Side-chain replacements in an antibody Fv against a DUF6017 domain-containing protein

Target, a DUF6017 domain-containing protein from Eubacteriales: MDGEMEIKNYKKLIAENIKLDWLLEVANRNGKSEVAMVHEIYDVICDMVCYPRKQVVIKETTYPWATVKSQFLKLRYQHIGDILNRIVDAELGIKNMSAYLVSTLYSASLVGTIEAEASMHDDYLKYLRGNPYWERRF

Starting Fv, with VH and VL each numbered sequentially: VH: QVQLKESGPGLVAPSQSLSITCTVSGFSLTGYSDNWVRQPPGKGLEWLGMISFNGNTVYNSALKSRLSISKDNSKSQVFLKMNSLHTDDTARYYCARSEDFALHYWGQGTTLTVSS VL: DIQMTQSPASLSASVGETVTITCRASGNIDIFLAWYQQKQGKSPQLLVYYADDLEDGVPSRFSGSGSGTQYSLKINSLQPEDFGSYYCQHRYGLLATFGGGTKLEIK

The predicted pose of the binder on its target:
Amino acid sequence: MDGEMEIKNYKKLIAENIKLDWLLEVANRNGKSEVAMVHEIYDVICDMVCYPRKQVVIKETTYPWATVKSQFLKLRYQHIGDILNRIVDAELGIKNMSAYLVSTLYSASLVGTIEAEASMHDDYLKYLRGNPYWERRF
Amino acid sequence: QVQLKESGPGLVAPSQSLSITCTVSGFSLTGYSDNWVRQPPGKGLEWLGMISFNGNTVYNSALKSRLSISKDNSKSQVFLKMNSLHTDDTARYYCARSEDFALHYWGQGTTLTVSS
Amino acid sequence: DIQMTQSPASLSASVGETVTITCRASGNIDIFLAWYQQKQGKSPQLLVYYADDLEDGVPSRFSGSGSGTQYSLKINSLQPEDFGSYYCQHRYGLLATFGGGTKLEIK
């Protein structure tokens, strides 16, 4: 019971951190394959955060699990949007999607979010002023 | 603080079109969508579709060919249009705002009767 | 499309009793399930979201539980104001779906 509540709280926190509802809304505009990718990304983040392991191998480097968990909890909307844009813009022959996503998410988490949050705030202010259409892909 | 109020024609003949307006006051600080839900007399709730804050729409797949949801942000209004009405479309129609994957705010609903 | 099967369709209980209503999803909806109460002649009201978070103002005698495909709403120590209809709903996919509803009547 307590372990299930902790997992649920992390899943809620992750959904809030990355603005999962916004990601799904924008992905829906772009196509059903992107909606499926948003769900897969969310599942990969949740798996890493919620289910303990000793260590995580990313490319050829071994990290303590706690380090990777901490970085995944820093992921925000713009990190996920940028990853989605790269996947769609390039024809990637990805053989192991889970391993690719873990690596890509970890790398993205090392980038600051201040500019991304400012851009989202500006878009919301435009909405309040009656200009609702955001033209960015993500 | 978000409040929603539906207004519609009340009575419409079969084969005609329905147009219902949802007027919204207040605003959301997080991602949201405005949803249409109907309830036939004595029956359960049926989700019809939604429009997100940025204009994306999703519709109930069984009704998709007859539905159109749009909005006018300058008037804080969301519109439901349904074509080719049938007596089975008699119901109370609600608009509701979704935040955090749930319908947190509901209008009072407006009744549509489809009858000759 | 994910379907929601809600049970029972109707339920009679006395004030003070504890009742449980269940919803089963045809596919994994994780934590993205909500419960609504609808009193006779009124609009639905949110009770629970994220499977087990109570909406502000909802009495603590209400509780949600479940994950994956099986979810429950439990009402402890029923009060006269609790009778009415109850609905679950998911929204993890593109489409939202309500359960068929449970009418709770007081004996």

Every structure and change in binding described here was predicted by computation, and none was measured.

1. VH S52A+N56S changed CDR-H2, where Ser52 rested against target Glu25, and Asn56 hydrogen-bonded to the Glu25 backbone and lay against target Arg29. The predicted interaction with the target benefited, and this mutant became the template. VH Ala52 and Ser56 kept those contacts, and Ser56 added a hydrogen bond to target Asn28. A shorter polar side chain may have fitted this helix better, though neither replacement was tested alone.

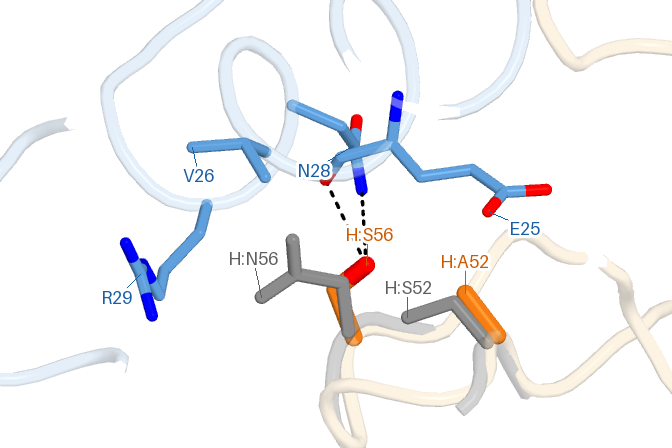
VH S52A+N56S beside target Glu25, Asn28 and Arg29, with old side chains gray, new ones orange and target residues blue. Only one of the repeated predictions is pictured each time, with dashes for its possible hydrogen bonds; a bond that most other predictions lack is treated as absent in the text.

2. VH F53H replaced a ring that touched target Trp22, Glu25 and Tyr127. It was binding-neutral in the prediction, so the template stayed. VH His53 kept only its packing against Tyr127, and the backbone hydrogen bond to that residue disappeared. The contacts did not explain why these losses cost so little.

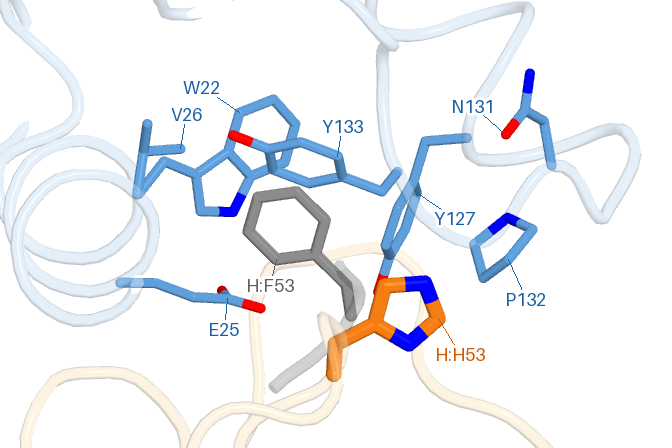
VH F53H with target Trp22, Glu25, Val26 and Tyr127.

3. VH S56Y + VL D30F removed a serine hydrogen-bonded to target Glu25 and Asn28, and an aspartate salt-bridged to target Lys11. So edited, the Fv was expected to bind far less strongly, and the mutant was dropped. It could not be placed reliably on the target. Bulky rings may have crowded these polar sites, but either replacement could have been responsible.

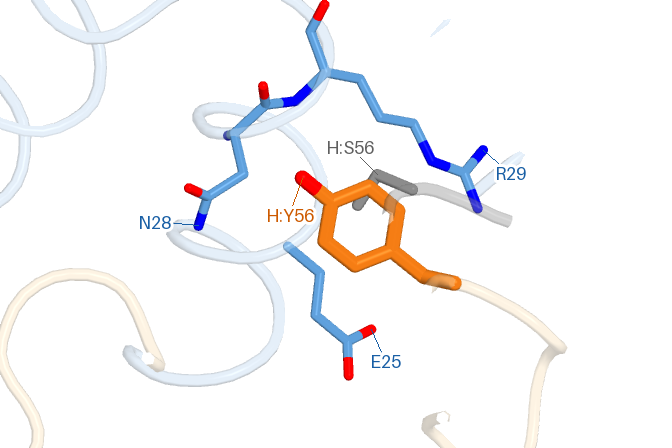
VH S56Y with target Glu25, Asn28 and Arg29.

4. VH N54S+V58Y altered Asn54, which hydrogen-bonded to the backbone of target Glu25, and Val58, which only grazed target Asn28. The modelled interaction suffered badly, and the template was kept. No dependable binding geometry emerged, so a lost hydrogen bond and crowding by tyrosine both remained guesses.

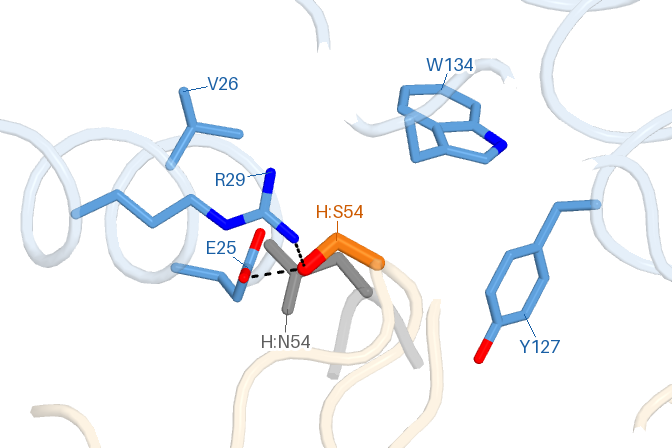
VH N54S with target Glu25, Val26 and Arg29.

5. VL I31Y exchanged a CDR-L1 isoleucine that lay against target Lys11 and Lys12. It was a large predicted loss for binding and was not retained. VL Tyr31 touched Lys8 and Lys11 but no longer Lys12, and VH Phe101 lost contact with target Leu24. Although VL Tyr50 and Ser67 gained contacts, the larger ring may have disturbed how the Fv sat on the hydrophobic part of the site.

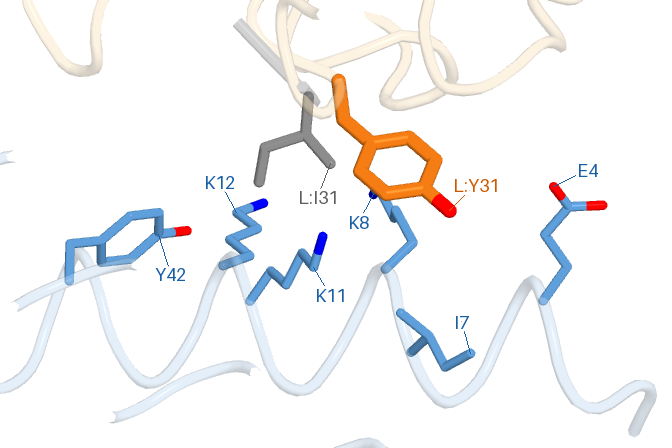
VL I31Y with target Lys8, Lys11 and Lys12.

6. VH D100R reversed the charge of a CDR-H3 aspartate that sat near the acidic target residues Glu16 and Asp21. With this replacement the Fv was predicted to bind more strongly, and it became the template. The pose shifted, with VH Arg100 lying against Glu16 and making a backbone hydrogen bond to Asp21. VH Ser33 also gained a hydrogen bond to target Glu25, and VH Phe53 reached target Val26, while hydrogen bonds to target Tyr124 and Tyr127 were lost. Relief of charge repulsion probably contributed, although the arginine showed no salt bridge.

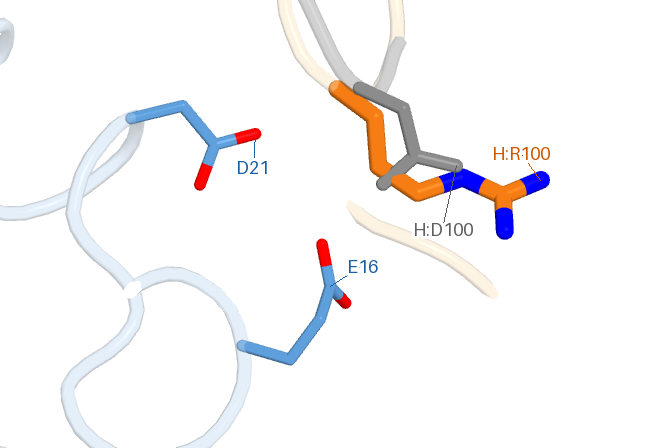
VH D100R with target Glu16 and Asp21.

7. VH F53H + VL R91N changed the phenylalanine now seated on target Trp22, Glu25 and Val26, along with a CDR-L3 arginine that had no lasting target contact. The computed interaction was essentially unaffected, and the template stood. VH His53 lost Val26 but still touched Trp22 and Glu25, hydrogen-bonding to the latter, while VL Asn91 found no regular partner. Histidine's flat ring seemed an adequate substitute, perhaps trading some packing for a polar contact.

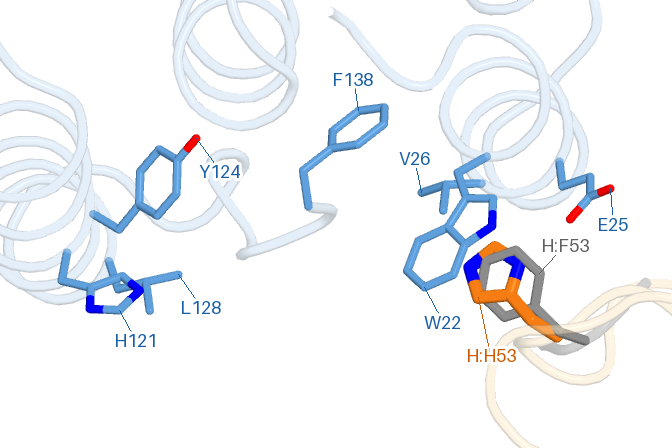
VH F53H with target Trp22, Glu25 and Val26.

8. VH N54G + VL Y50M replaced an asparagine with a backbone hydrogen bond to target Arg29, and a tyrosine that lay across target Lys12 and Glu16 and hydrogen-bonded to Glu16. The pair was a heavy loss for predicted binding and was discarded. The complex was too uncertain to read contacts from. Methionine lacks tyrosine's ring and hydroxyl, and glycine can loosen a loop, so either might have mattered.

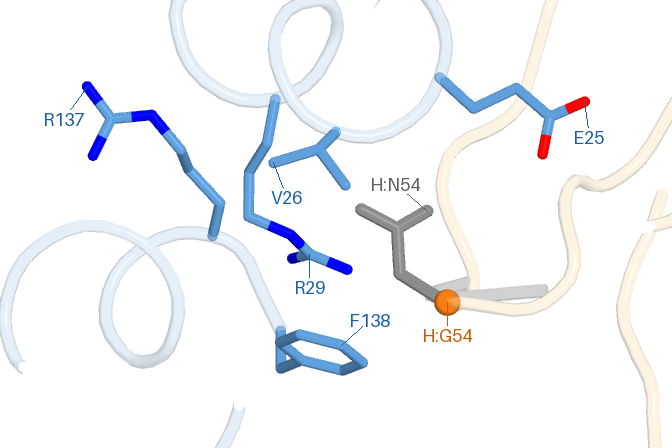
VH N54G laid onto the template's pose, with target Glu25, Val26 and Arg29.

9. VH N54D put a negative charge on the residue that made the backbone hydrogen bond to target Arg29. The edited Fv was expected to bind about as strongly, so VH Asn54 stayed. Asp54 formed a salt bridge with Arg29, but VH Ser56 lost its hydrogen bonds to target Glu25 and Asn28. The new ion pair may only have compensated for those losses and for the cost of stripping water from the charges.

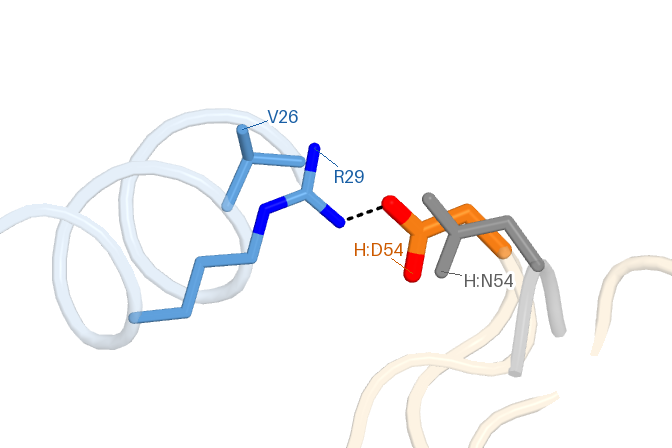
VH N54D with target Val26 and Arg29, the template laid onto the mutant's pose.

10. VH R100G removed the side chain from the residue that engaged target Glu16 and Asp21. The predicted interaction suffered greatly, and arginine was retained. The pose moved, VH Gly100 merely brushed Asp21, and the hydrogen bonds from VH Ser33 to target Glu25 and from VL Tyr50 to target Glu16 vanished. Glycine also avoids a negative charge, so arginine apparently offered something more, such as packing, favorable charge or a steadier loop.

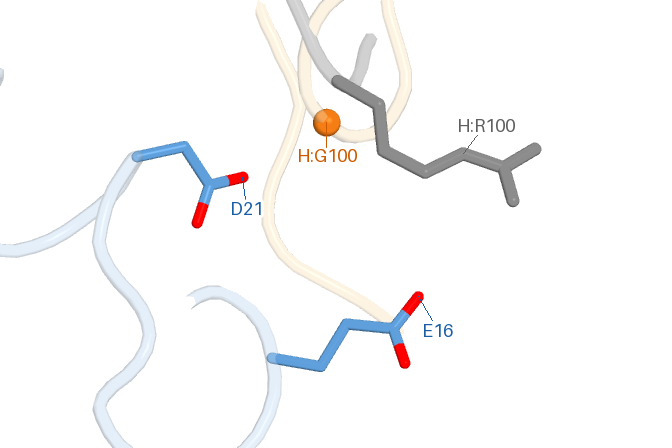
VH R100G with target Glu16 and Asp21.

11. VL R91N, this time alone, replaced the arginine that lacked a consistent target partner in the template. It was computed to be binding-neutral and was not carried forward. VL Asn91 likewise made no persistent contact, though VL Leu94 picked up target Val35. The arginine had formed a salt bridge with target Glu25 in the starting design, but seemed dispensable in the current pose.

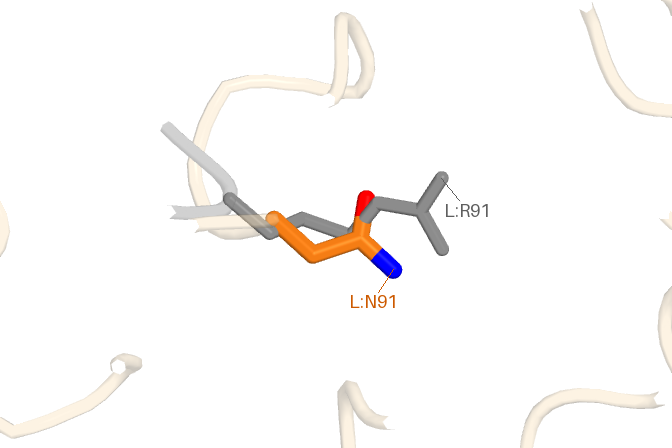
VL R91N, with no target residue near enough to be drawn.

12. VH L29S + VL G93V changed a leucine with no regular target contact and a glycine that skimmed target Leu24 and His39. With both replacements the Fv was predicted to bind about as strongly, leaving the template unchanged. VH Ser29 did not engage the target, while VL Val93 settled against His39. There appeared to be room for valine, but the added packing brought this pair no net benefit.

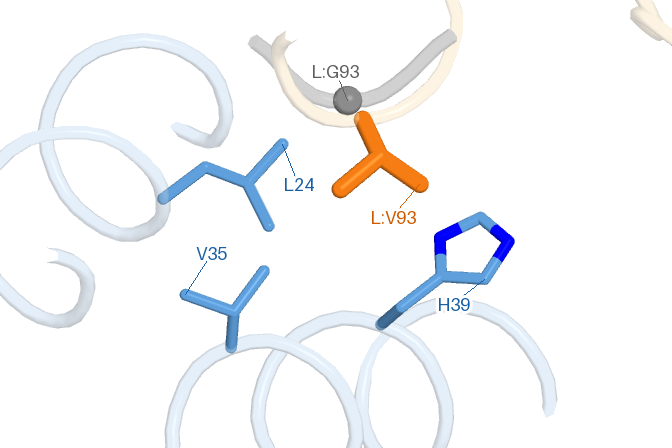
VL G93V with target Leu24, Val35 and His39.

13. VH F53M + VL D30E replaced the ring on target Trp22, Glu25 and Val26, and lengthened the acid paired with target Lys11. The modelled interaction suffered severely, and neither replacement was kept. VH Met53 held on to Trp22 but left Glu25 and Val26 for target Tyr127 and Trp134, and VH Ser33 lost its bond to Glu25. VL Glu30 kept the salt bridge, stopped packing against Lys11 and lay near target Asp43. VL Asp30 had approached that acid in neutral mutants too, so repulsion alone seemed an incomplete explanation. Altered packing at either site could have contributed.

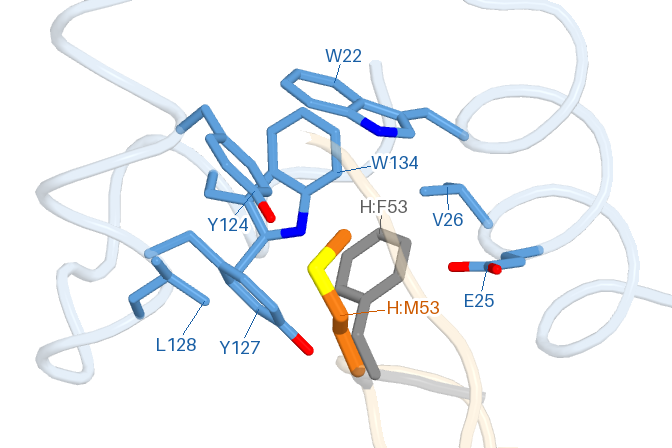
VH F53M with target Trp22, Glu25, Val26, Tyr127 and Trp134.

14. VL D52P+G93I changed an aspartate salt-bridged to target Lys8 and Lys12, and the glycine lightly touching target Leu24 and His39. This was a major predicted loss for binding, and the template remained. No trustworthy arrangement of the complex was found. Proline cannot form those salt bridges and might have distorted CDR-L2, although crowding by isoleucine could not be excluded.

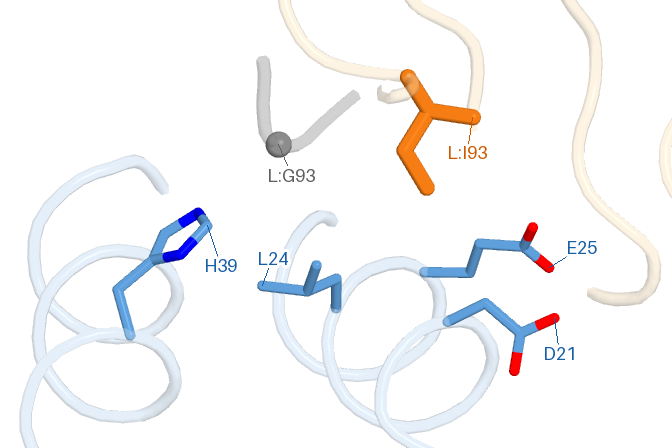
VL G93I laid onto the template's pose, with target Asp21, Leu24, Glu25 and His39.

15. VH A52H enlarged the small residue tucked against target Glu25. The resulting Fv was expected to bind much less strongly, so alanine stayed. VH His52 still touched Glu25, but the pose shifted toward contacts with target Tyr124 and Tyr127. VH Phe53 came off Glu25 and Val26, and VH Ser56 stopped packing against target Asn28. The ring probably lacked room and levered CDR-H2 away from the helix.

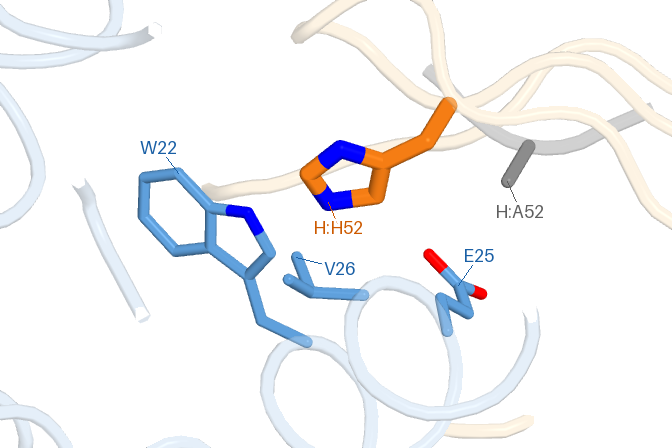
VH A52H with target Trp22, Glu25 and Val26.

16. VL G93N added a polar side chain where glycine had made only glancing contact with target Leu24 and His39. The predicted interaction was largely unaffected, and glycine was kept. VL Asn93 hydrogen-bonded to His39, while VH Ser56 lost its bond to the target Glu25 backbone and its packing against Asn28. The gain and the losses may have cancelled.

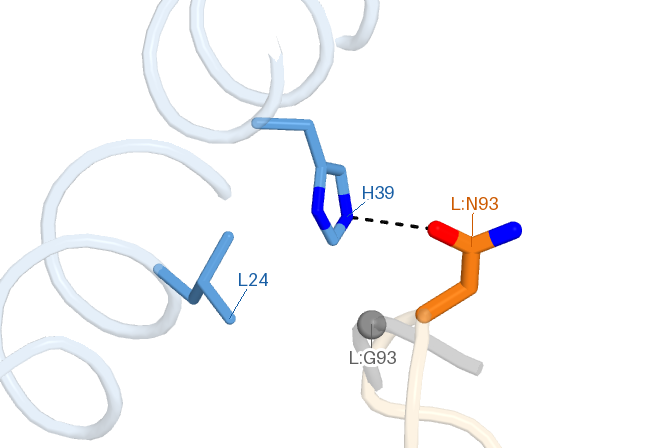
VL G93N with target Leu24 and His39.

17. VL D30W+Y50E replaced the aspartate paired with target Lys11 and the tyrosine spanning target Lys12 and Glu16. The combination was a steep loss for computed binding and was set aside. Its position on the target could not be established with confidence. Tryptophan cannot supply the salt bridge, and glutamate might have been repelled by Glu16, but their effects were not separated.

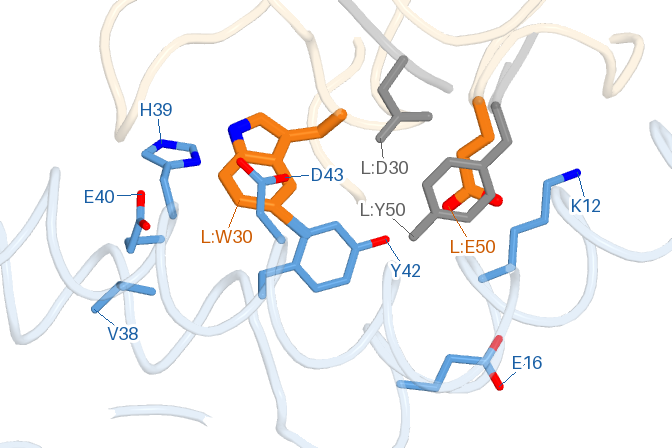
VL D30W+Y50E with target Lys12, Glu16, His39, Tyr42 and Asp43.

The best design overall carried VH S52A+N56S+D100R with VL unchanged. It was predicted to bind far better than the starting Fv, and its interface was modelled with confidence.

Final sequence: VH: QVQLKESGPGLVAPSQSLSITCTVSGFSLTGYSDNWVRQPPGKGLEWLGMIAFNGSTVYNSALKSRLSISKDNSKSQVFLKMNSLHTDDTARYYCARSERFALHYWGQGTTLTVSS VL: DIQMTQSPASLSASVGETVTITCRASGNIDIFLAWYQQKQGKSPQLLVYYADDLEDGVPSRFSGSGSGTQYSLKINSLQPEDFGSYYCQHRYGLLATFGGGTKLEIK

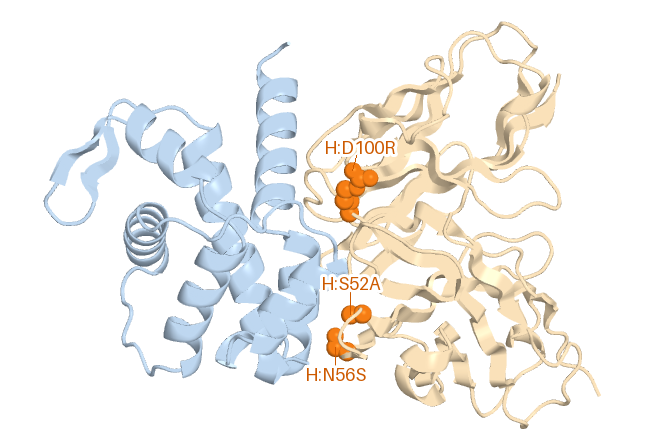
The final complex, with the target pale blue, the Fv pale orange and the side chains of VH S52A+N56S+D100R as orange spheres.

The predictions favored a close fit of CDR-H2 against the target helix around Glu25, Asn28 and Arg29. That meant a small residue at VH 52, a flat ring (Phe or His) at VH 53 beside target Trp22, and a short hydrogen-bonding side chain at VH 56. In CDR-H3 they preferred arginine at VH 100 to aspartate or glycine, facing target Glu16 and Asp21. VH Phe101, VL Phe32 and VL Leu94 covered target Leu20, Leu24 and Tyr42 between them, though they were never varied.

Against target Lys8, Lys11 and Lys12, the favored design kept the acidic VL Asp30, Asp52 and Asp53, the aliphatic VL Ile31, and VL Tyr50, which also hydrogen-bonded to target Glu16. The clearest things to avoid were a bulky ring at VH 52 or VL 31 and glycine at VH 100. Every mutant that altered VL Asp30, Tyr50 or Asp52 was also predicted to bind far worse, although each carried a second replacement. New contacts from VH 54 or VL 93 brought no predicted gain, so an added bond was best judged alongside whatever the rest of the interface gave up.